Side-chain changes in a nanobody directed at a Thermoactinomyces general stress protein

The target was a general stress protein from Thermoactinomyces, or possibly one domain of it, with this sequence: MIENRGQLEEVLAGYDRLLLFKHSTRCPVSAQAFDEFQRFLKNTDADRRVPAAVVHVIEQREVSDAVSERFGIRHESPQVMWIKDGKVCWHTSHSNITAEKIGQAVSEPR

The binder was a 113-residue nanobody, which began as: QVQLQESGGGLVQAGGSLRLSCAASGNPISRYNIGWYRQAPGKEREFVAAIFRNGNILYADSVKGRFTISRDNAKNTVYLQMNSLKPEDTAVYYCASRDKGYWGQGTQVTVSS

Predicted structure:
């Protein structure tokens, strides 16, 4: 879990590929999307494991704002992003967050 | 399979400038995401700046506007231009491909007031 802007910078610099989830722990829509996110992570084959991180959008608002500012992507909650070499290659939000769509995005060449 | 070696450190007065170099051998530096990190005595190592293989650049907030990272593929080298240096910038500076686990041995930068 990313707790401050310094940790965000460290994670972005430290991984060439990163799956980032923005979570609201008090929102039922976010809870359903988080279950899908976890289902993707749990069912990923060993040769397809990806680094993943979570931002709690209420408790870590500064970090959540920094993500939107850094990438120029409108904040949504819940929201998931696939980041490669410091660039968001795919993102989606709300009920569009499914383990299948995440799997498709991370499997694309680029 | 890449070896990284830093150079260009030294003693400089506050407000001064230094240019650090991170020379790569064994493989083209353009294949790696390269970052600069620094560690002051008694502190944990902290991120300074990175240049990704796709050319994207990331700076820590504490150095934005003062430091510039760049890459010269023909010389197989990544540079860190450090301007407007402060005593707080005193540290050993390391270059690294952190995601691949390759680290240089570090170069000392000392900024006197």
């Amino acid at each position: 879990m990313i707790e401050n802007r310094g940790q965000l910078e460290e994670v972005l610099a430290g991984y060439d590929r990163l799956l980032l989830f923005k979570h609201s722990t008090r929102c039922p829509v976010s809870a359903q999307a988080f279950d899908e996110f976890q289902r993707f992570l749990k069912n990923t084959d060993a040769d397809r494991r990806v680094p993943a991180a979570v931002v709690h959008v209420i408790e870590q608002r500064e970090v959540s704002d920094a993500v939107s500012e850094r990438f120029g992507i409108r904040h949504e909650s819940p929201q998931v992003m696939w980041i490669k070499d410091g660039k968001v290659c795919w993102h989606t939000s709300h009920s569009n967050i499914t383990a299948e769509k995440i799997g498709q995005a991370v499997s694309e060449p680029r | 399979q890449v070896q990284l070696q830093e150079s260009g450190g030294g003693l400089v007065q506050a407000g001064g400038s230094l240019r650090l170099s991170c020379a790569a051998s064994g493989n083209p530096i353009s294949r790696y995401n390269i970052g600069w990190y620094r560690q002051a005595p008694g502190k944990e190592r902290e991120f300074v700046a990175a240049i990704f293989r796709n050319g994207n650049i990331l700076y820590a907030d504490s150095v934005k506007g003062r430091f510039t990272i760049s890459r010269d593929n023909a010389k197989n080298t990544v540079y860190l231009q450090m301007n407007s240096l402060k005593p707080e910038d005193t540290a050993v500076y390391y270059c690294a491909s952190r995601d691949k686990g390759y680290w240089g041995q570090g170069t000392q930068v000392t900024v006197s007031s």

The site combined a helical stretch of the target, including R5, E9, E10, L12, A13 and G14, with loop residues Y15, D16, D85 and G86, strand residues K84 and K87, and helical R70. Both chains are numbered sequentially, without an antibody numbering scheme. All structures and binding effects described here were computed, and none was measured. Each mutant was made from the best design so far and compared with it.

The change L58→Y, in the binder's CDR2, was predicted to disfavor binding. Leucine had rested against target E9, L12, A13 and R70, whereas the mutant could not be placed reliably on the target. A long, rigid ring may have been too much for this space.

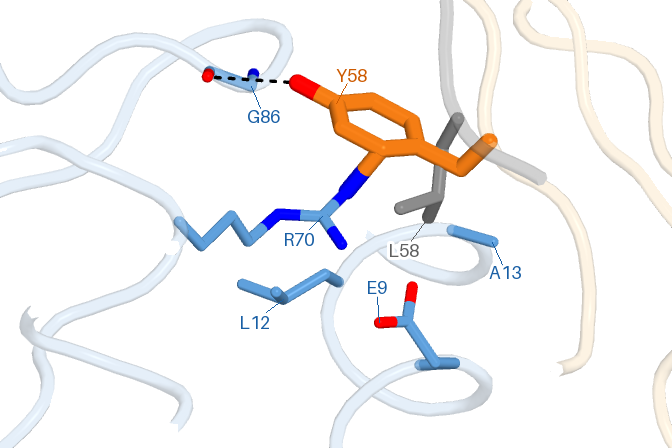
L58→Y near target E9, L12, A13 and R70, with the old side chain gray, the new one orange and target residues blue. Each close-up shows one of several predicted models, with close polar atoms joined by dashes; some don't hold up in repeat predictions, and the text doesn't count them.

With N33→V in CDR1, predicted binding was essentially unaffected. Asparagine's hydrogen bond to target D85 gave way to packing against target D16, which binder R53 now also touched. The new packing may have offset the lost bond, but the change was not kept.

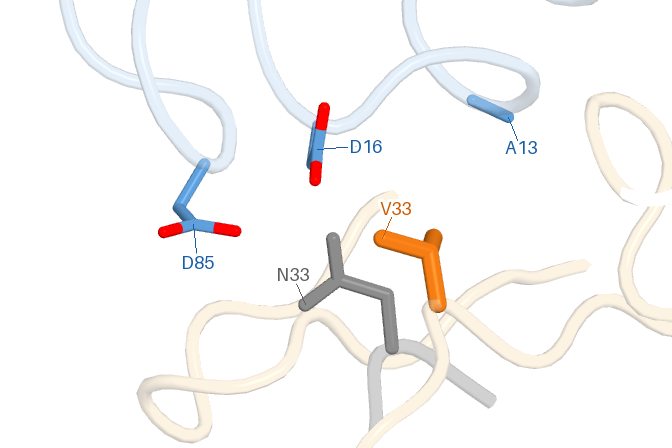
N33→V beside target A13, D16 and D85.

R53→T in CDR2 was expected to weaken the complex. Arginine had formed salt bridges with target D16 and D85, and without it no dependable binding mode emerged. Short, neutral threonine presumably lacked the reach and charge that this acidic patch called for.

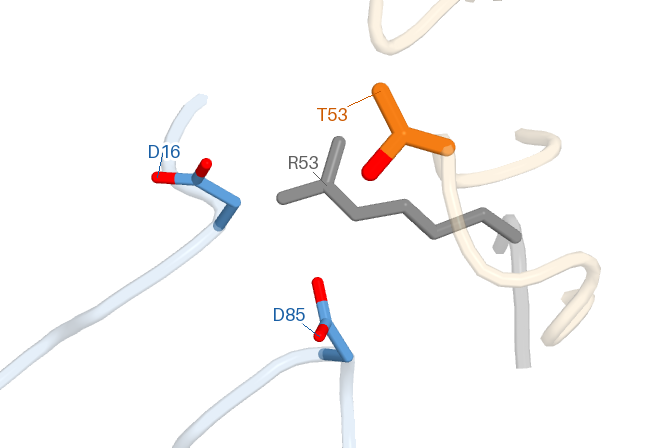
R53→T with target D16 and D85.

The computed effect of N54→Y in CDR2 was detrimental. Asparagine had hydrogen-bonded to the backbone of target D85, while the mutant's placement was uncertain. A bond to backbone requires a close approach, which tyrosine's bulk probably hindered.

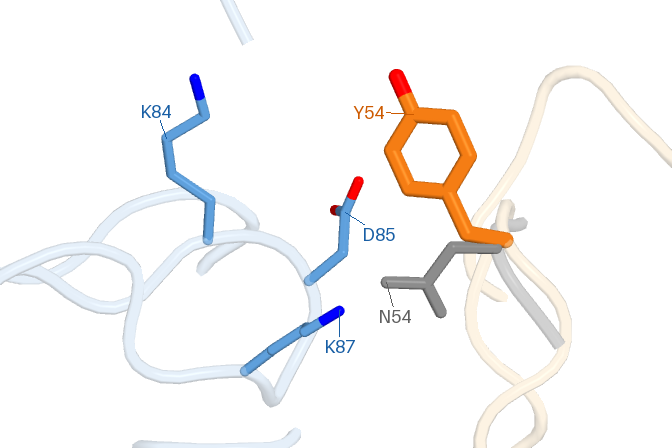
N54→Y, laid onto the earlier design's pose, near target K84, D85 and K87.

For R98→I in CDR3, the prediction was weaker binding than in the best design so far. Isoleucine could not replace arginine's salt bridge with target E10, and no convincing complex was obtained. This suggested that the glutamate favored a positive partner.

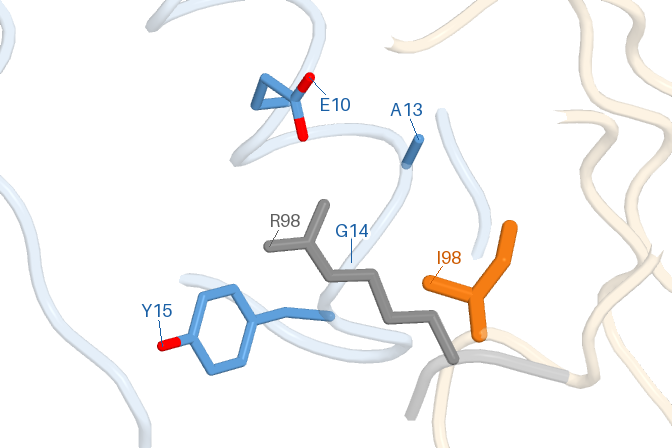
R98→I, superimposed on the earlier design's pose, with target E10, A13, G14 and Y15.

The modelled effect of A50→L in CDR2 was neutral. Alanine had made no lasting contact, and leucine reached target A13. There was evidently room for a larger nonpolar group, but filling it brought no clear gain, and alanine was retained.

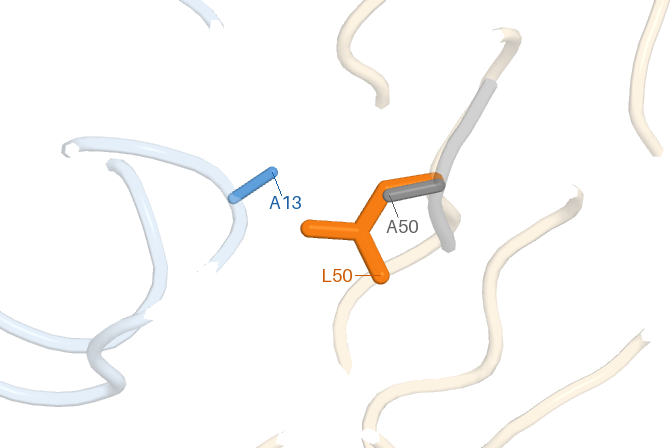
A50→L next to target A13.

F52→G in CDR2 was computed to work against binding. The phenyl ring had lain on target D85 and G86, where glycine's lack of a side chain leaves the backbone accessible. Removing the ring left the complex poorly defined, probably through lost packing and a more flexible binder loop.

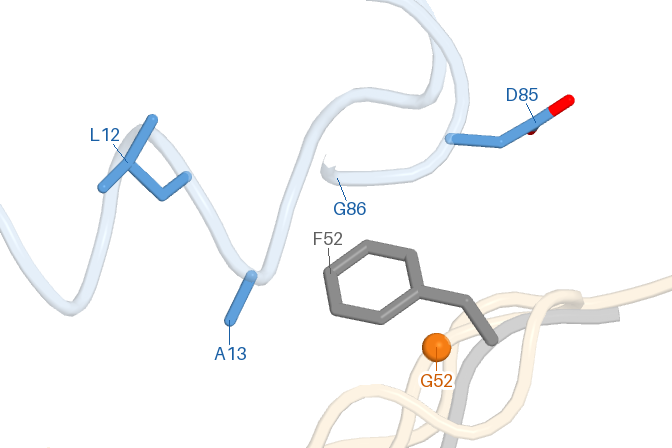
F52→G with target L12, A13, D85 and G86.

F52→L likewise gave poorer predicted binding. Leucine preserved nonpolar character, yet no reliable arrangement replaced the one in which phenylalanine covered target D85 and G86. A flat aromatic face may have suited that loop better than a branched chain.

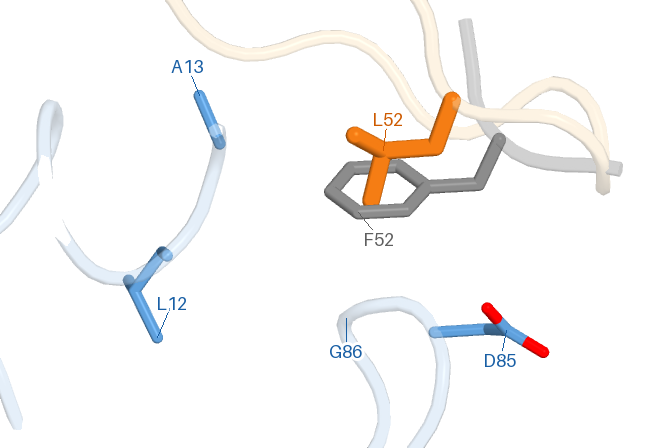
F52→L with target L12, A13, D85 and G86.

Together, A50→I, F52→K and N56→Q in CDR2 were expected to weaken the complex. Binder A50 had lacked a steady partner, F52 had covered target D85 and G86, and N56 had only grazed those residues and K87. The mutant had no trustworthy placement. Loss of the ring was a plausible cause, although the changes could not be separated.

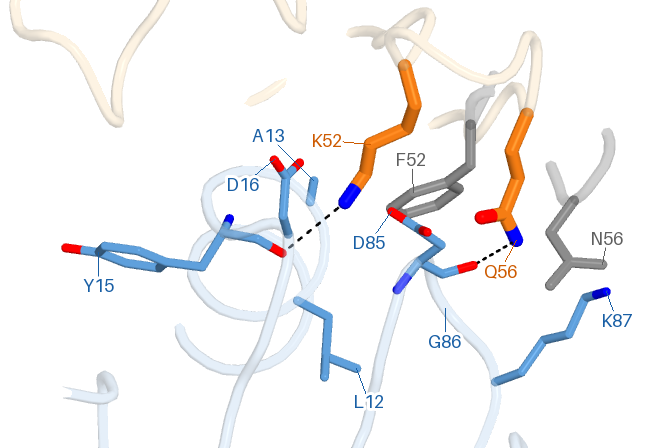
F52→K and N56→Q among target L12, A13, Y15, D16, D85, G86 and K87.

The joint effect of F52→M, L58→S and Y59→S in CDR2 on predicted binding was unfavorable. These changes replaced the ring over target D85 and G86, the leucine against target E9, L12, A13 and R70, and a tyrosine that merely brushed E9. No well-defined complex remained, perhaps because so much packing surface was removed at once.

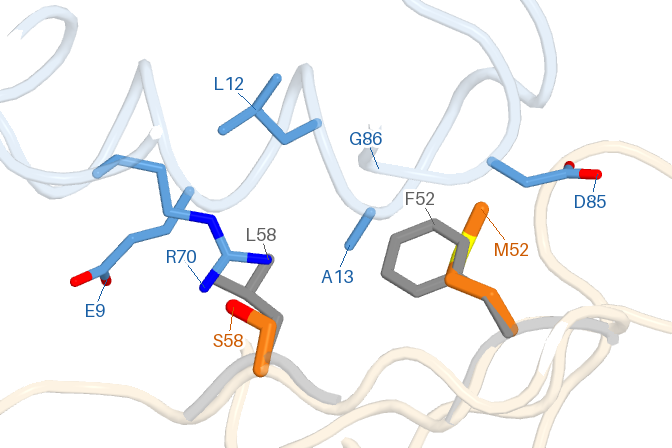
F52→M and L58→S, laid onto the earlier design's pose, with target E9, L12, A13, R70, D85 and G86.

For N56→Q alone, predicted binding improved, and this mutant became the best design so far. Asparagine had lightly touched target D85, G86 and K87, while glutamine, one methylene longer, lightly touched R70, D85 and G86. Its reach may have helped, but such faint contacts did not explain the gain.

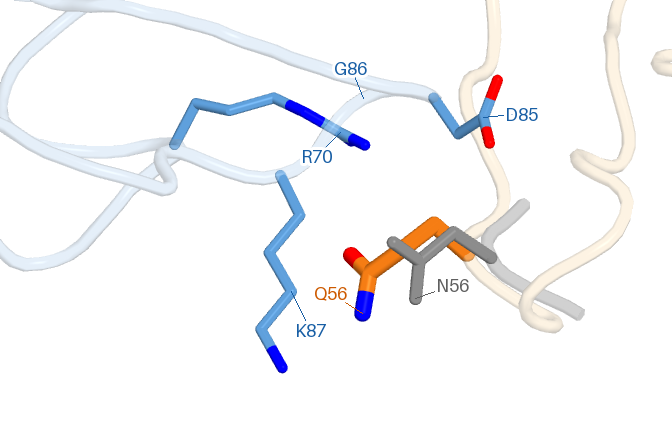
N56→Q near target R70, D85, G86 and K87.

The computed effect of N54→S was neutral. Serine preserved the hydrogen bond to the backbone of target D85 and packed against D85 and K87, while binder Q56 also settled against target K87. A small polar group thus appeared sufficient where tyrosine had fared poorly. The change was not adopted from this mutant.

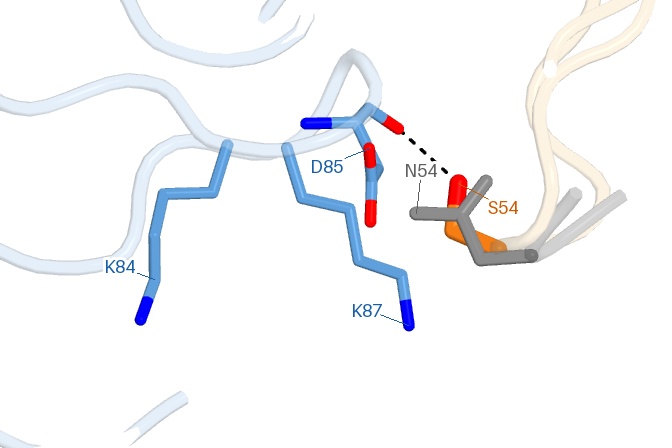
N54→S with target K84, D85 and K87.

L58→R was predicted to disfavor binding strongly. Leucine's packing on target E9, L12, A13 and R70 was not succeeded by any credible arrangement. Although arginine might have paired with E9, it was also long and brought positive charge toward R70. As with tyrosine, size may have been the obstacle.

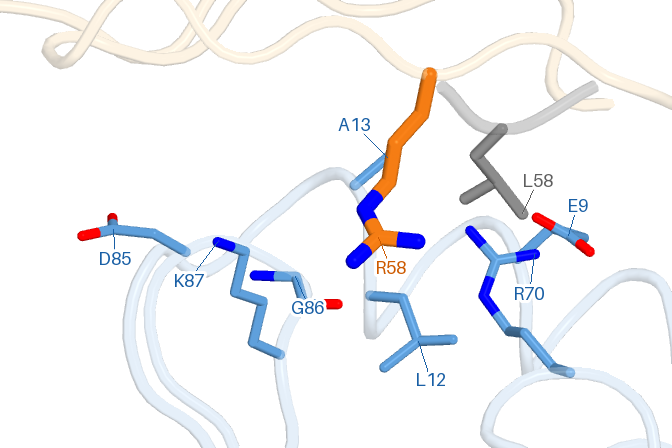
L58→R among target E9, L12, A13, R70, D85, G86 and K87.

Combining F52→N, I57→K and L58→F in CDR2 gave far poorer predicted binding and no dependable complex. Binder F52 had packed on target L12, D85 and G86, I57 had bonded through its backbone to target R70, and L58 had lain alongside. Removing one ring, adding another in a seemingly tight space and placing lysine near R70 could each have contributed.

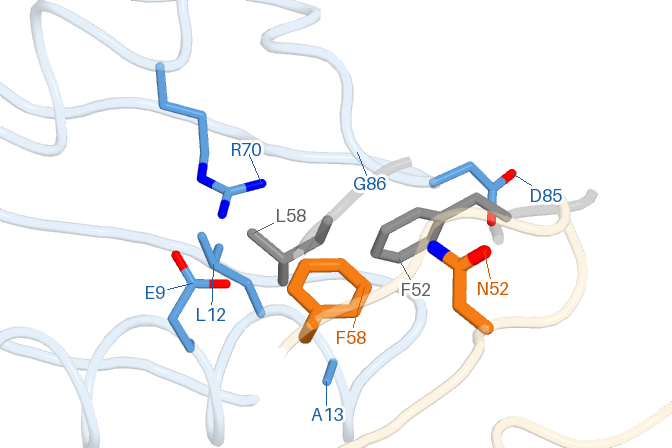
L58→F and F52→N with target E9, L12, A13, R70, D85 and G86.

R98→K was expected to strengthen the complex, and it joined Q56 in the best design so far. Lysine, like arginine, formed a salt bridge with target E10 and packed on G14. This was consistent with a preference for positive charge, although the unchanged contacts did not show why lysine was better.

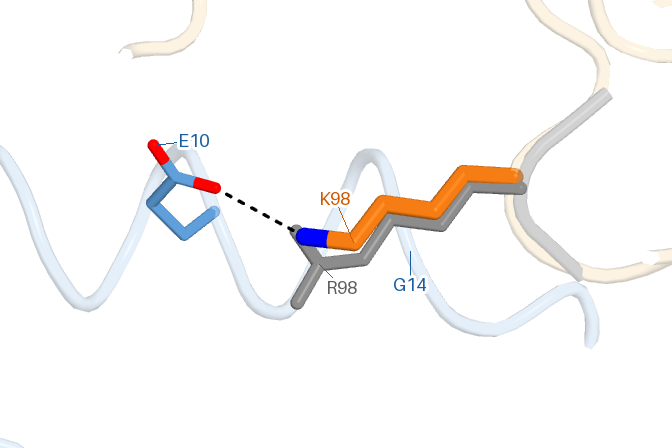
R98→K beside target E10 and G14.

The combined effect of F52→Y, N54→S and L58→P on predicted binding was strongly favorable, and all three were carried forward. Tyrosine kept the packing on target D85 and G86, left L12, and gained a hydrogen bond to the backbone of A13, which phenylalanine, lacking a hydroxyl, could not offer. Serine held the backbone bond to target D85 and packed on D85 and K87. Proline retained leucine's contacts with target E9 and R70 and may have stiffened the binder's backbone.

Elsewhere, binder Q56 gained a hydrogen bond to target R70 as binder I57 lost its own. Binder N33 and Y37 now packed on target D85 and E10, respectively, while binder F47 left target A13 and binder R53 lost its salt bridge to target D16. Serine alone had been neutral earlier, but the improvement could not be assigned to any single change.

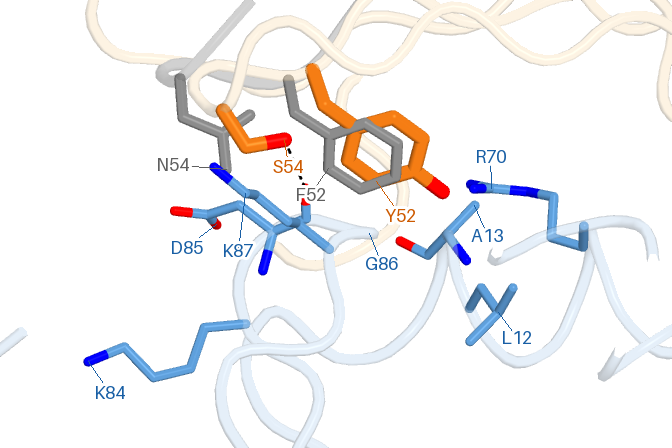
F52→Y and N54→S with target L12, A13, R70, K84, D85, G86 and K87.

For Y52→K, Q56→N and K98→Y together, predicted binding fell far below that of the best design so far. The changes removed the tyrosine bonded to target A13, shortened the amide that reached target R70, and took away the charge paired with target E10. The mutant could not be positioned with confidence, and any of these losses might have been responsible.

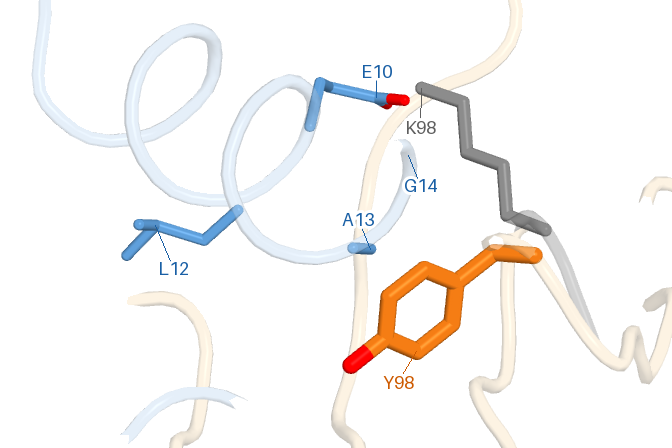
K98→Y, overlaid on the earlier design's pose, with target E10, L12, A13 and G14.

The modelled effect of Q56→G and P58→I in CDR2, with D99→S in CDR3, was strongly negative. Glycine gave up glutamine's bond to target R70 and its packing on G86 and K87, while isoleucine added target L12 to proline's contacts. Serine replaced a like-charge approach to target D16 with a hydrogen bond, but aspartate's backbone bond to target A13 and its packing on G14, Y15 and D16 disappeared.

Binder N33, F47 and Y52 gained contacts with target D16, A13 and L12, respectively. However, binder N33 no longer packed on target D85, and binder Y37 and F47 lost contacts with target E10. Relieving an apparent repulsion was evidently not enough to compensate within this combination.

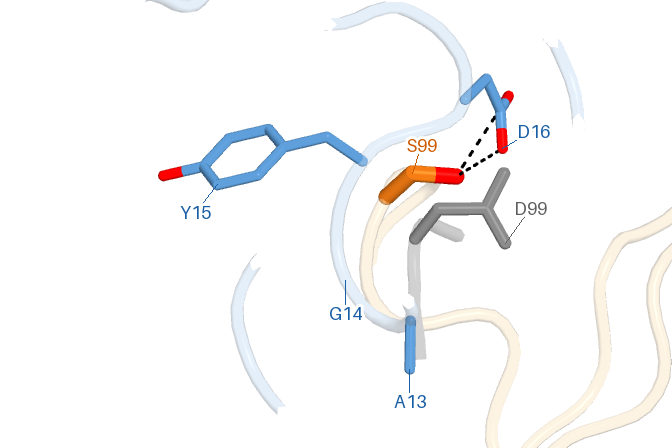
D99→S near target A13, G14, Y15 and D16.

Q56→Y, P58→Q and K98→R were together predicted to disfavor binding strongly, and no reliable complex was found. Binder Q56 had bonded to target R70, P58 had packed on target E9 and R70, and K98 had engaged both the side chain and backbone of target E10. Since arginine had bridged to E10 before, crowding at binder positions 56 and 58 seemed the likelier cause, though this was not isolated.

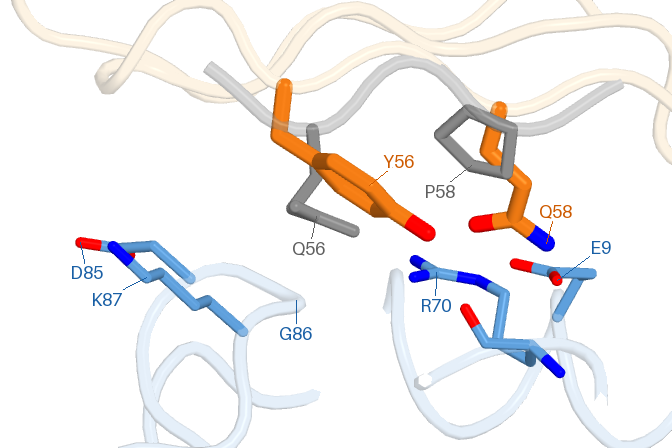
Q56→Y and P58→Q, laid onto the earlier design's pose, with target E9, R70, D85, G86 and K87.

The best design overall carried F52→Y, N54→S, N56→Q, L58→P and R98→K. Its interface was modelled with confidence, and its predicted binding was far better than that of the starting nanobody. Its sequence was: QVQLQESGGGLVQAGGSLRLSCAASGNPISRYNIGWYRQAPGKEREFVAAIYRSGQIPYADSVKGRFTISRDNAKNTVYLQMNSLKPEDTAVYYCASKDKGYWGQGTQVTVSS

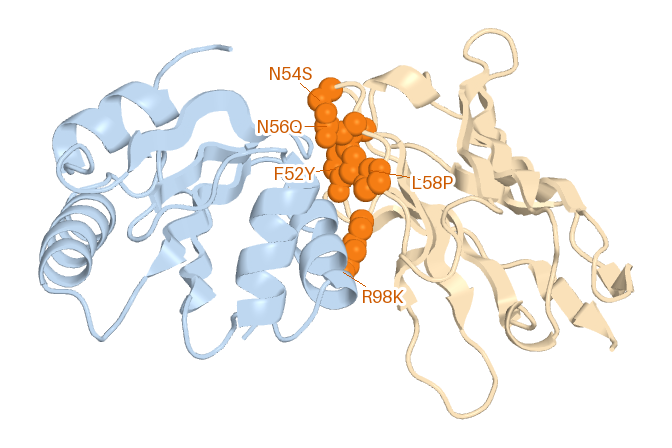
The whole final complex, with the target pale blue, the binder pale orange and side chains that differ from the start as orange spheres.

Overall, the predictions favored a binder whose CDR2 covered the target's D85 and G86 while CDR3 followed the target from E10 to D16. In CDR2, this meant an aromatic ring at position 52, arginine at 53 for target D85, a small hydrogen-bonding residue at 54, glutamine at 56 for target R70, and a compact nonpolar residue at 58. Tyrosine at 52 and proline at 58 featured in the best design, but were assessed only in combination. In CDR3, positive charge was favored at 98, preferably lysine, opposite target E10. Binder D99 and K100 completed that edge, the latter bridging to target D16. From the framework, binder Y37 and F47 packed on target E10, and binder D61 paired with target R5.

Binder positions 33 and 50 tolerated valine and leucine, respectively, without clear benefit. The predictions argued against removing the ring at 52, neutralizing 53 or 98, and placing tyrosine at 54 or a large aromatic or long charged side chain at 58.